Scientist: Which surface of the target, a rhodanese domain-containing protein from jawed vertebrates, does this minibinder cover?

Colleague: A broad patch of helices and loops, with exposed aromatic side chains, several arginines and the edge of a strand. Every structure and every effect on binding described here is a computational prediction, not a measurement.

Scientist: The target sequence is: MGAPSQVLVSAKWLSDMVKRNLVGPRLRILDTSWYLPMMKRDGRKEFAQAHIAGASFFDIDECVDPASKFDHTLPSPDIFADYVGNLGVGNNSHVVVYDASDFGSFTCTRVWWMFRFFGHSNVSVLNGGLRNWVREGHPVTAAHSRPERARFTATRNHPSWVKSFEDVTRNIREQEFQVVDVRPHQRFLGKEPEPREGVQSGHIPGSKCMPFFRVP

The starting binder, our first parent sequence, is: SATEIMAKILELLTSDEDDDNGAFLDSFDGYGSYTAVIKKSAPKEVKKEILELAKEYSKITGFDFIIIIS

What do Asp26Tyr, Tyr31Lys and Ile67Met do in the binder?

Colleague: Computed binding stays about level, and the parent sequence is kept. Tyr26 gives up a salt bridge to the target's Arg110 but lies against it and Phe106, so that charge pair seems dispensable. Lys31 remains peripheral, and Met67 keeps the backbone hydrogen bonding to the target's Val180.

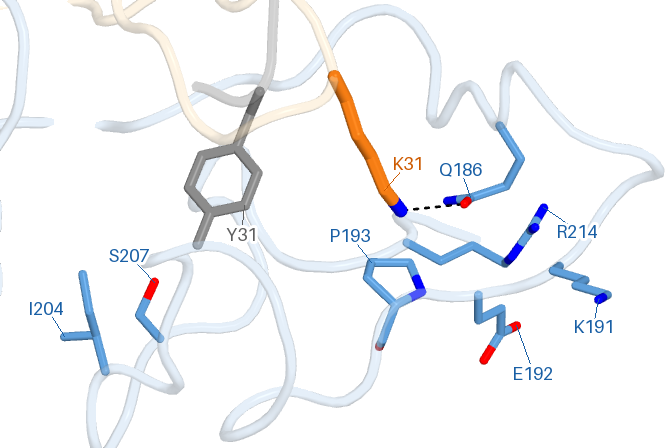
Tyr31Lys, with the old side chain gray, the new one orange and target residues, including Gln186, Glu192 and Arg214, blue. Throughout, dashed lines are the polar contacts of just the one model drawn; the description keeps to bonds found in a majority of the models.

Scientist: What about Met6Glu with Ile60Ser?

Colleague: Computed binding goes down sharply, and no reliable pose emerges. In the parent sequence, Met6 rests on the target's Thr109 and Ile60 on its Phe103. Polar replacements probably suit these nonpolar contacts poorly, though either could be responsible.

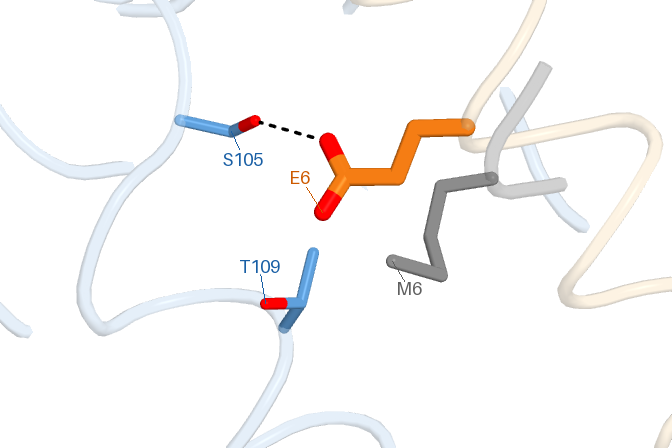
Met6Glu with the target's Ser105 and Thr109.

Scientist: And Tyr57Trp with Phe63Val?

Colleague: There is little change in computed binding, so neither is adopted. Trp57 loses the tyrosine's hydrogen bonds to the target's Ser105, and Val63 leaves Met39 and Phe106 for Phe103. As the pose shifts, binder Thr3 and Tyr34 form new hydrogen bonds, which may compensate.

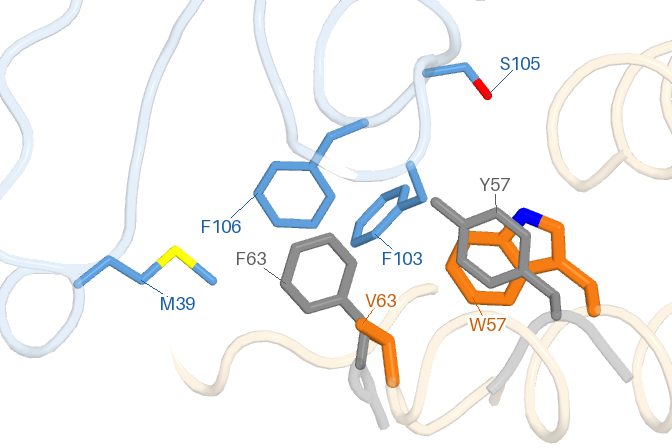
Phe63Val and Tyr57Trp with the target's Met39, Phe103, Ser105 and Phe106.

Scientist: How do Glu4Asp and Tyr31His fare?

Colleague: They take computed binding down a long way. Glu4 touches the target's Leu8 and hydrogen-bonds to Asn127, while the shorter aspartate does neither. His31, like the tyrosine, only grazes the target's Leu36, so lost reach at position 4 is the likelier cause.

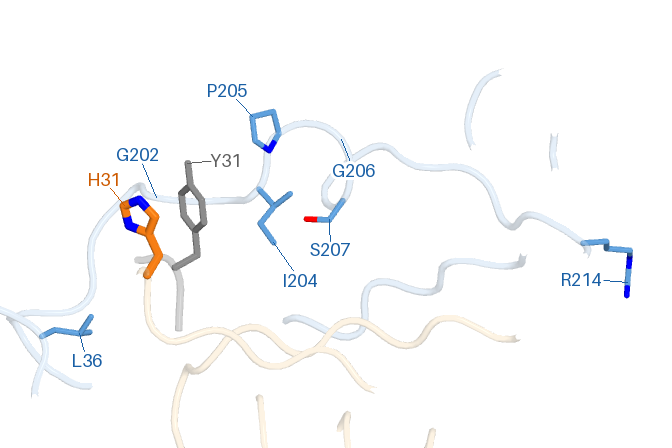
Tyr31His with target residues including Leu36, Ile204 and Arg214.

Scientist: What happens with Asp20Pro and Asp64Thr?

Colleague: Computed binding goes down. Pro20 loses the aspartate's hydrogen bond to the target's Trp161, and neutral Thr64 stays against Arg183 but cannot form the salt bridge to Arg187. Binder Glu4 also loses its contacts as the pose moves, so several losses may contribute.

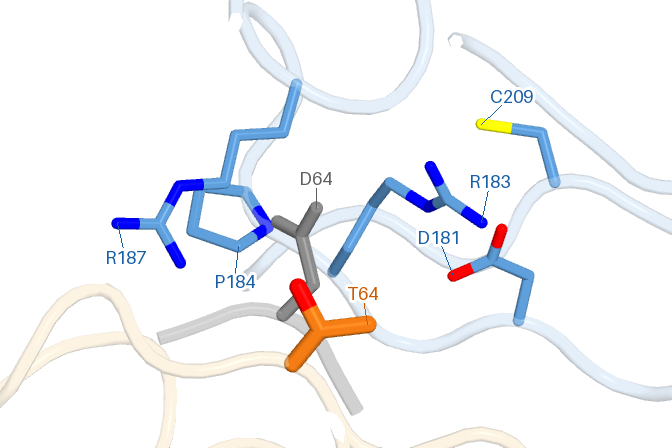
Asp64Thr with target residues including Arg183 and Arg187.

Scientist: Suppose we combine Ala7Glu, Gly22Leu and Phe24Leu.

Colleague: Down goes computed binding, steeply, leaving no trustworthy pose. Ala7 had fitted against the target's Val7 and Leu8, Gly22 had skimmed Trp161, and Phe24 had rested on Trp113. A charge beside those aliphatic residues is one plausible problem, but the three effects cannot be separated.

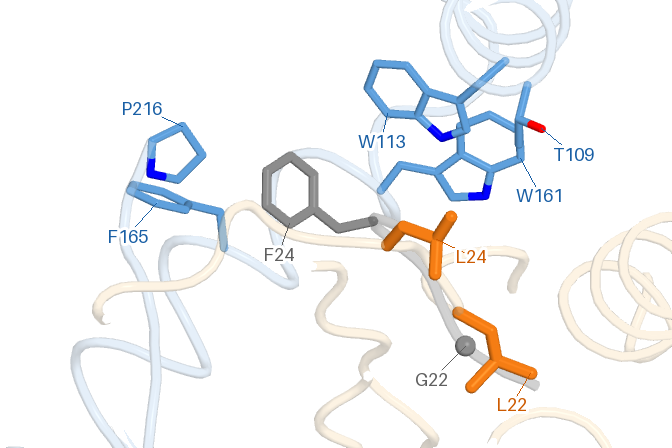
Phe24Leu and Gly22Leu laid onto the parent's pose, with target residues including Thr109, Trp113 and Trp161.

Scientist: What of Ala2Asp, Leu25Ile and Leu51Phe?

Colleague: With these, computed binding goes down. Asp2 moves closer to the target's Phe103, Ile25 gains contact with Phe165 and Val168, and Phe51 trades Val180 for Val182. Perhaps those additions fail to offset binder Tyr57 loosening its hold on the target's Ser105.

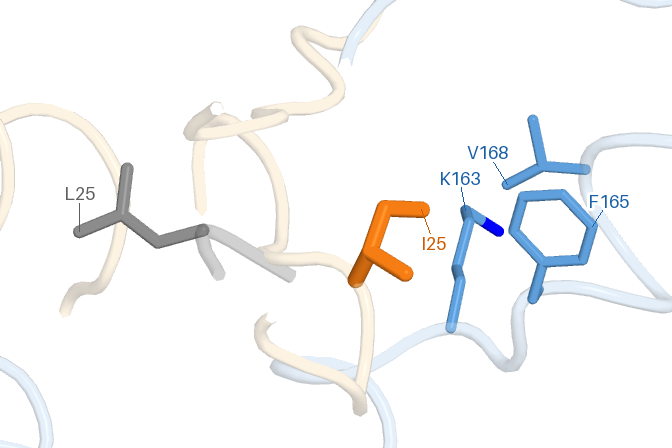
Leu25Ile with the target's Lys163, Phe165 and Val168, the old binder laid onto the new pose.

Scientist: And Asp26Glu with Tyr34Phe?

Colleague: Computed binding holds roughly steady, and the parent sequence stays. Glu26 loses the salt bridge but reaches the target's Thr73 and Leu74, with backbone hydrogen bonds to Arg110 and Lys163. Phe34 lacks the hydroxyl that bonded to the backbone of the target's Ser105 and Phe106, and leans on Thr109 and Arg110 instead.

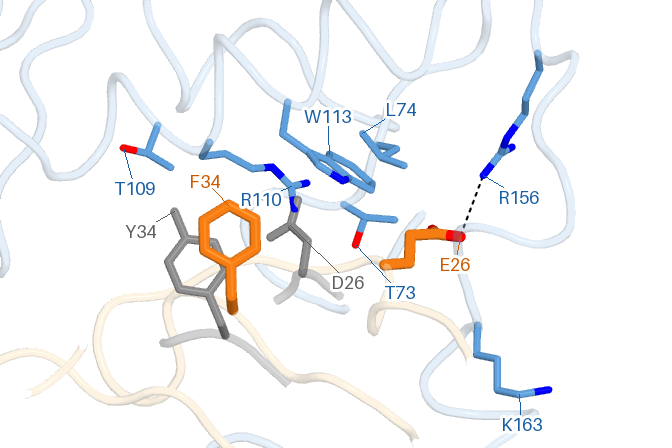
Asp26Glu and Tyr34Phe with target residues including Thr73, Thr109 and Arg110, the old binder laid onto the new pose.

Scientist: What comes of Ser1Asn, Asp26Gln and Tyr31Asn?

Colleague: Computed binding goes up, and this variant becomes the parent sequence. Gln26 exchanges the salt bridge for a hydrogen bond to the backbone of the target's Phe106, while still lying against Arg110. Its amide can donate such a bond, which aspartate normally cannot. Asn1 and Asn31 make only glancing contacts, so Gln26 is a plausible contributor, though it is not tested alone.

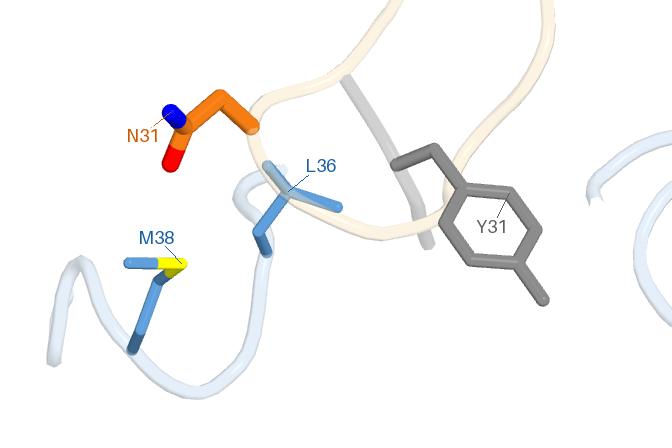
Tyr31Asn with the target's Leu36 and Met38, the old binder laid onto the new pose.

Scientist: From there, what do Thr3Tyr, Lys55Asp and Ile67Ser do?

Colleague: They send computed binding far down. Thr3 hydrogen-bonds to the backbone of the target's Phe103 and Gly128, whereas the bulky tyrosine bonds to Gly129 and may push the binder out of place. Binder Glu4 and Gln26 both lose hydrogen bonds. Asp55 still touches the target's Val182, and Ser67, like the isoleucine, makes only light contact.

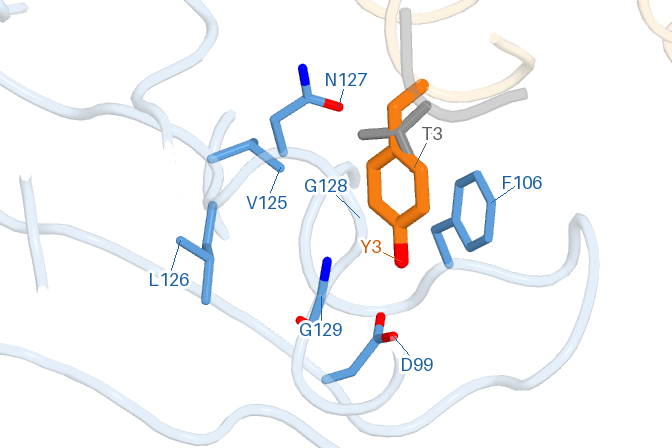
Thr3Tyr with target residues including Phe106, Asn127, Gly128 and Gly129.

Scientist: How about Thr14Ser, Ser27Gly and Phe28Leu?

Colleague: The result is a large step down in computed binding. Thr14 nestles against the target's Trp112, Trp113 and Arg116, and serine, lacking its methyl group, largely loses that fit. Gly27 gives up a faint contact and may loosen the strand. Leu28 keeps the target's His72 and gains Phe212, but leaves Trp34, Ile60, Thr107 and Arg110.

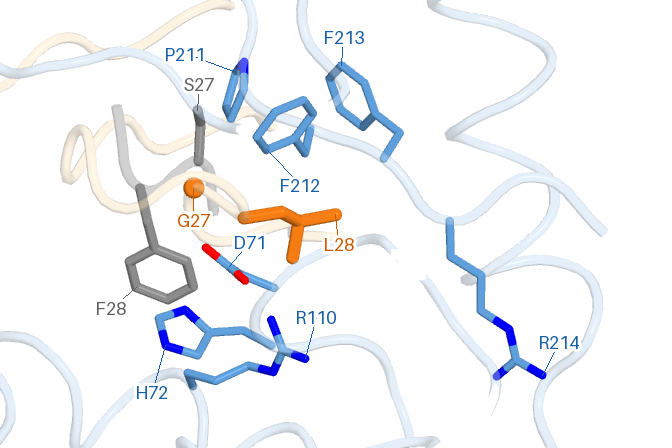
Phe28Leu and Ser27Gly with target residues including His72, Arg110 and Phe212, the old binder laid onto the new pose.

Scientist: And Phe28Leu with Asp29Lys?

Colleague: Here computed binding goes up, and both replacements enter the parent sequence. Leu28 retains the phenylalanine's contacts with the target's Trp34, Thr107 and Arg110 and adds Phe106, so leucine itself probably does not explain the previous drop. Position 29 has no lasting target contact before or after, so the contacts leave the lysine's role unexplained.

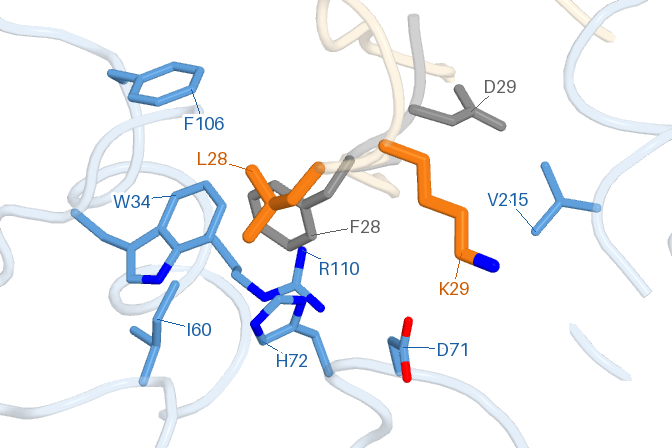
Phe28Leu and Asp29Lys with target residues including Trp34, Phe106 and Arg110.

Scientist: What follows from Ala7Glu, Ala23Ser and Glu52Leu?

Colleague: Computed binding goes down heavily. Glu7 loses the alanine's contact with the target's Val7 and Leu8, while Ser23 stays on Trp161 and position 52 remains off the interface. Both variants carrying Ala7Glu fall far, suggesting that this nonpolar spot tolerates a long, charged side chain poorly.

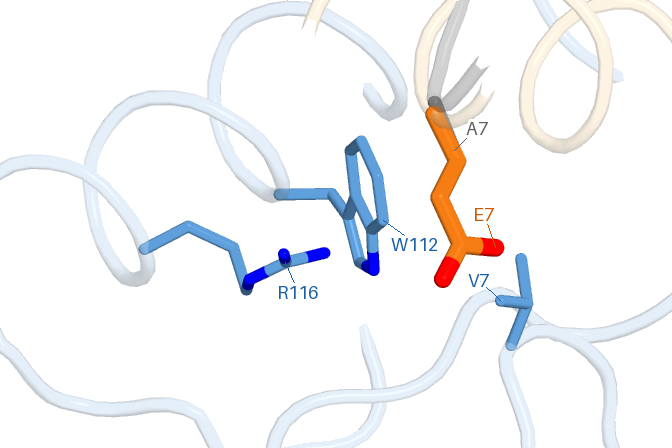
Ala7Glu with the target's Val7, Trp112 and Arg116, the old binder laid onto the new pose.

Scientist: What about Ala2Pro, Gly22Ala and Lys55Glu?

Colleague: This variant's computed binding is far down. Pro2 still meets the target's Phe103, Ala22 brushes Trp161 instead of Trp113, and Glu55 remains just within reach of Val182. Binder Ile60 slips off the target's Phe103, but the contacts hardly explain so large a fall.

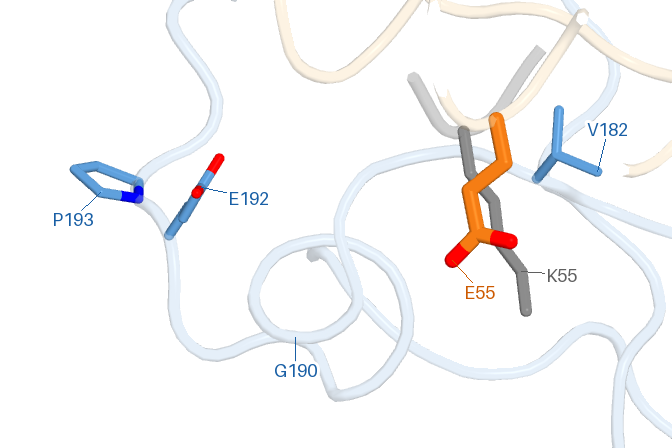
Lys55Glu with the target's Val182, Gly190, Glu192 and Pro193.

Scientist: And Phe24Leu, Tyr34Phe and Leu51Ile together?

Colleague: They bring computed binding down. Leu24 keeps the target's Trp113 but loses Thr109, Phe34 swaps a hydrogen bond to Ser105 for contact with Phe106 and Thr109, and Ile51 stays marginal. Tyr34Phe appeared earlier in a neutral variant, so the smaller side chain at 24 may matter more.

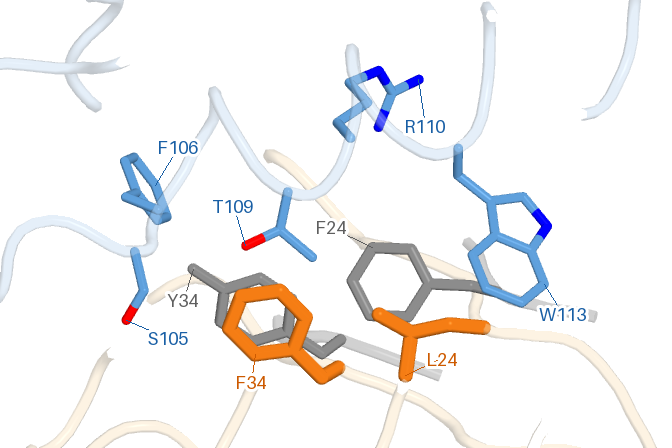
Phe24Leu and Tyr34Phe with target residues including Ser105, Thr109 and Trp113.

Scientist: What do Leu28Asn, Ile60Val and Gly62Tyr give?

Colleague: Computed binding goes down markedly. Asn28 keeps the target's Trp34 and hydrogen-bonds to Asp71, but abandons Phe106, Thr107 and Arg110. Val60 scarcely reaches the target's Phe103, which Tyr62 now touches, where the glycine had only skimmed Pro184. Lost nonpolar contact at 28 and 60 is a reasonable explanation.

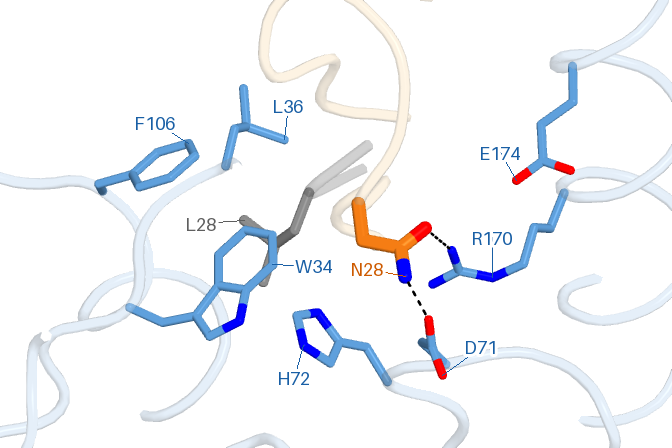
Leu28Asn with target residues including Trp34, Asp71 and Phe106.

Scientist: Which design is best overall?

Colleague: The one carrying Ser1Asn, Asp26Gln, Phe28Leu, Asp29Lys and Tyr31Asn. Its computed binding is far above the start's, and its interface is confidently predicted.

Its sequence is: NATEIMAKILELLTSDEDDDNGAFLQSLKGNGSYTAVIKKSAPKEVKKEILELAKEYSKITGFDFIIIIS

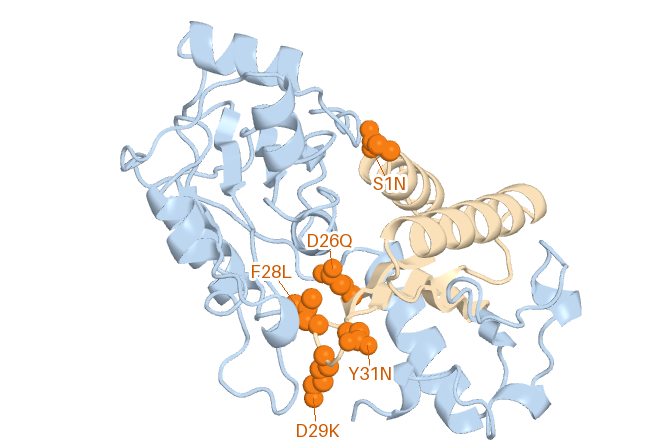
The whole final complex, target pale blue and binder pale orange, with side chains that differ from the start as orange spheres.

Scientist: So what does this target want from a binder?

Colleague: Since the replacements come in groups, each preference is an inference. On the binder's first helix and the loop after it, the predictions favor small polar Thr3 against the target's backbone, Glu4 long enough to reach Asn127, nonpolar Met6 and Leu10 over Thr109, compact Ala7 against Val7 and Leu8, and Thr14 beside Trp112 and Trp113.

Further along the binder, they favor aromatic Phe24 on the target's Trp113, Gln26 donating a hydrogen bond to the backbone of Phe106, hydrophobic Leu28 between Trp34 and Phe106, and Ile60 on Phe103. Binder Asp64 pairs with a target arginine, and binder positions 65 and 67 make backbone bonds to the target's Val182 and Val180.

The predictions argue against charge at binder positions 6 and 7, bulk at 3, shorter side chains at 4, 14, 24 and 60, a polar residue at 28 and, more tentatively, an acid at 55.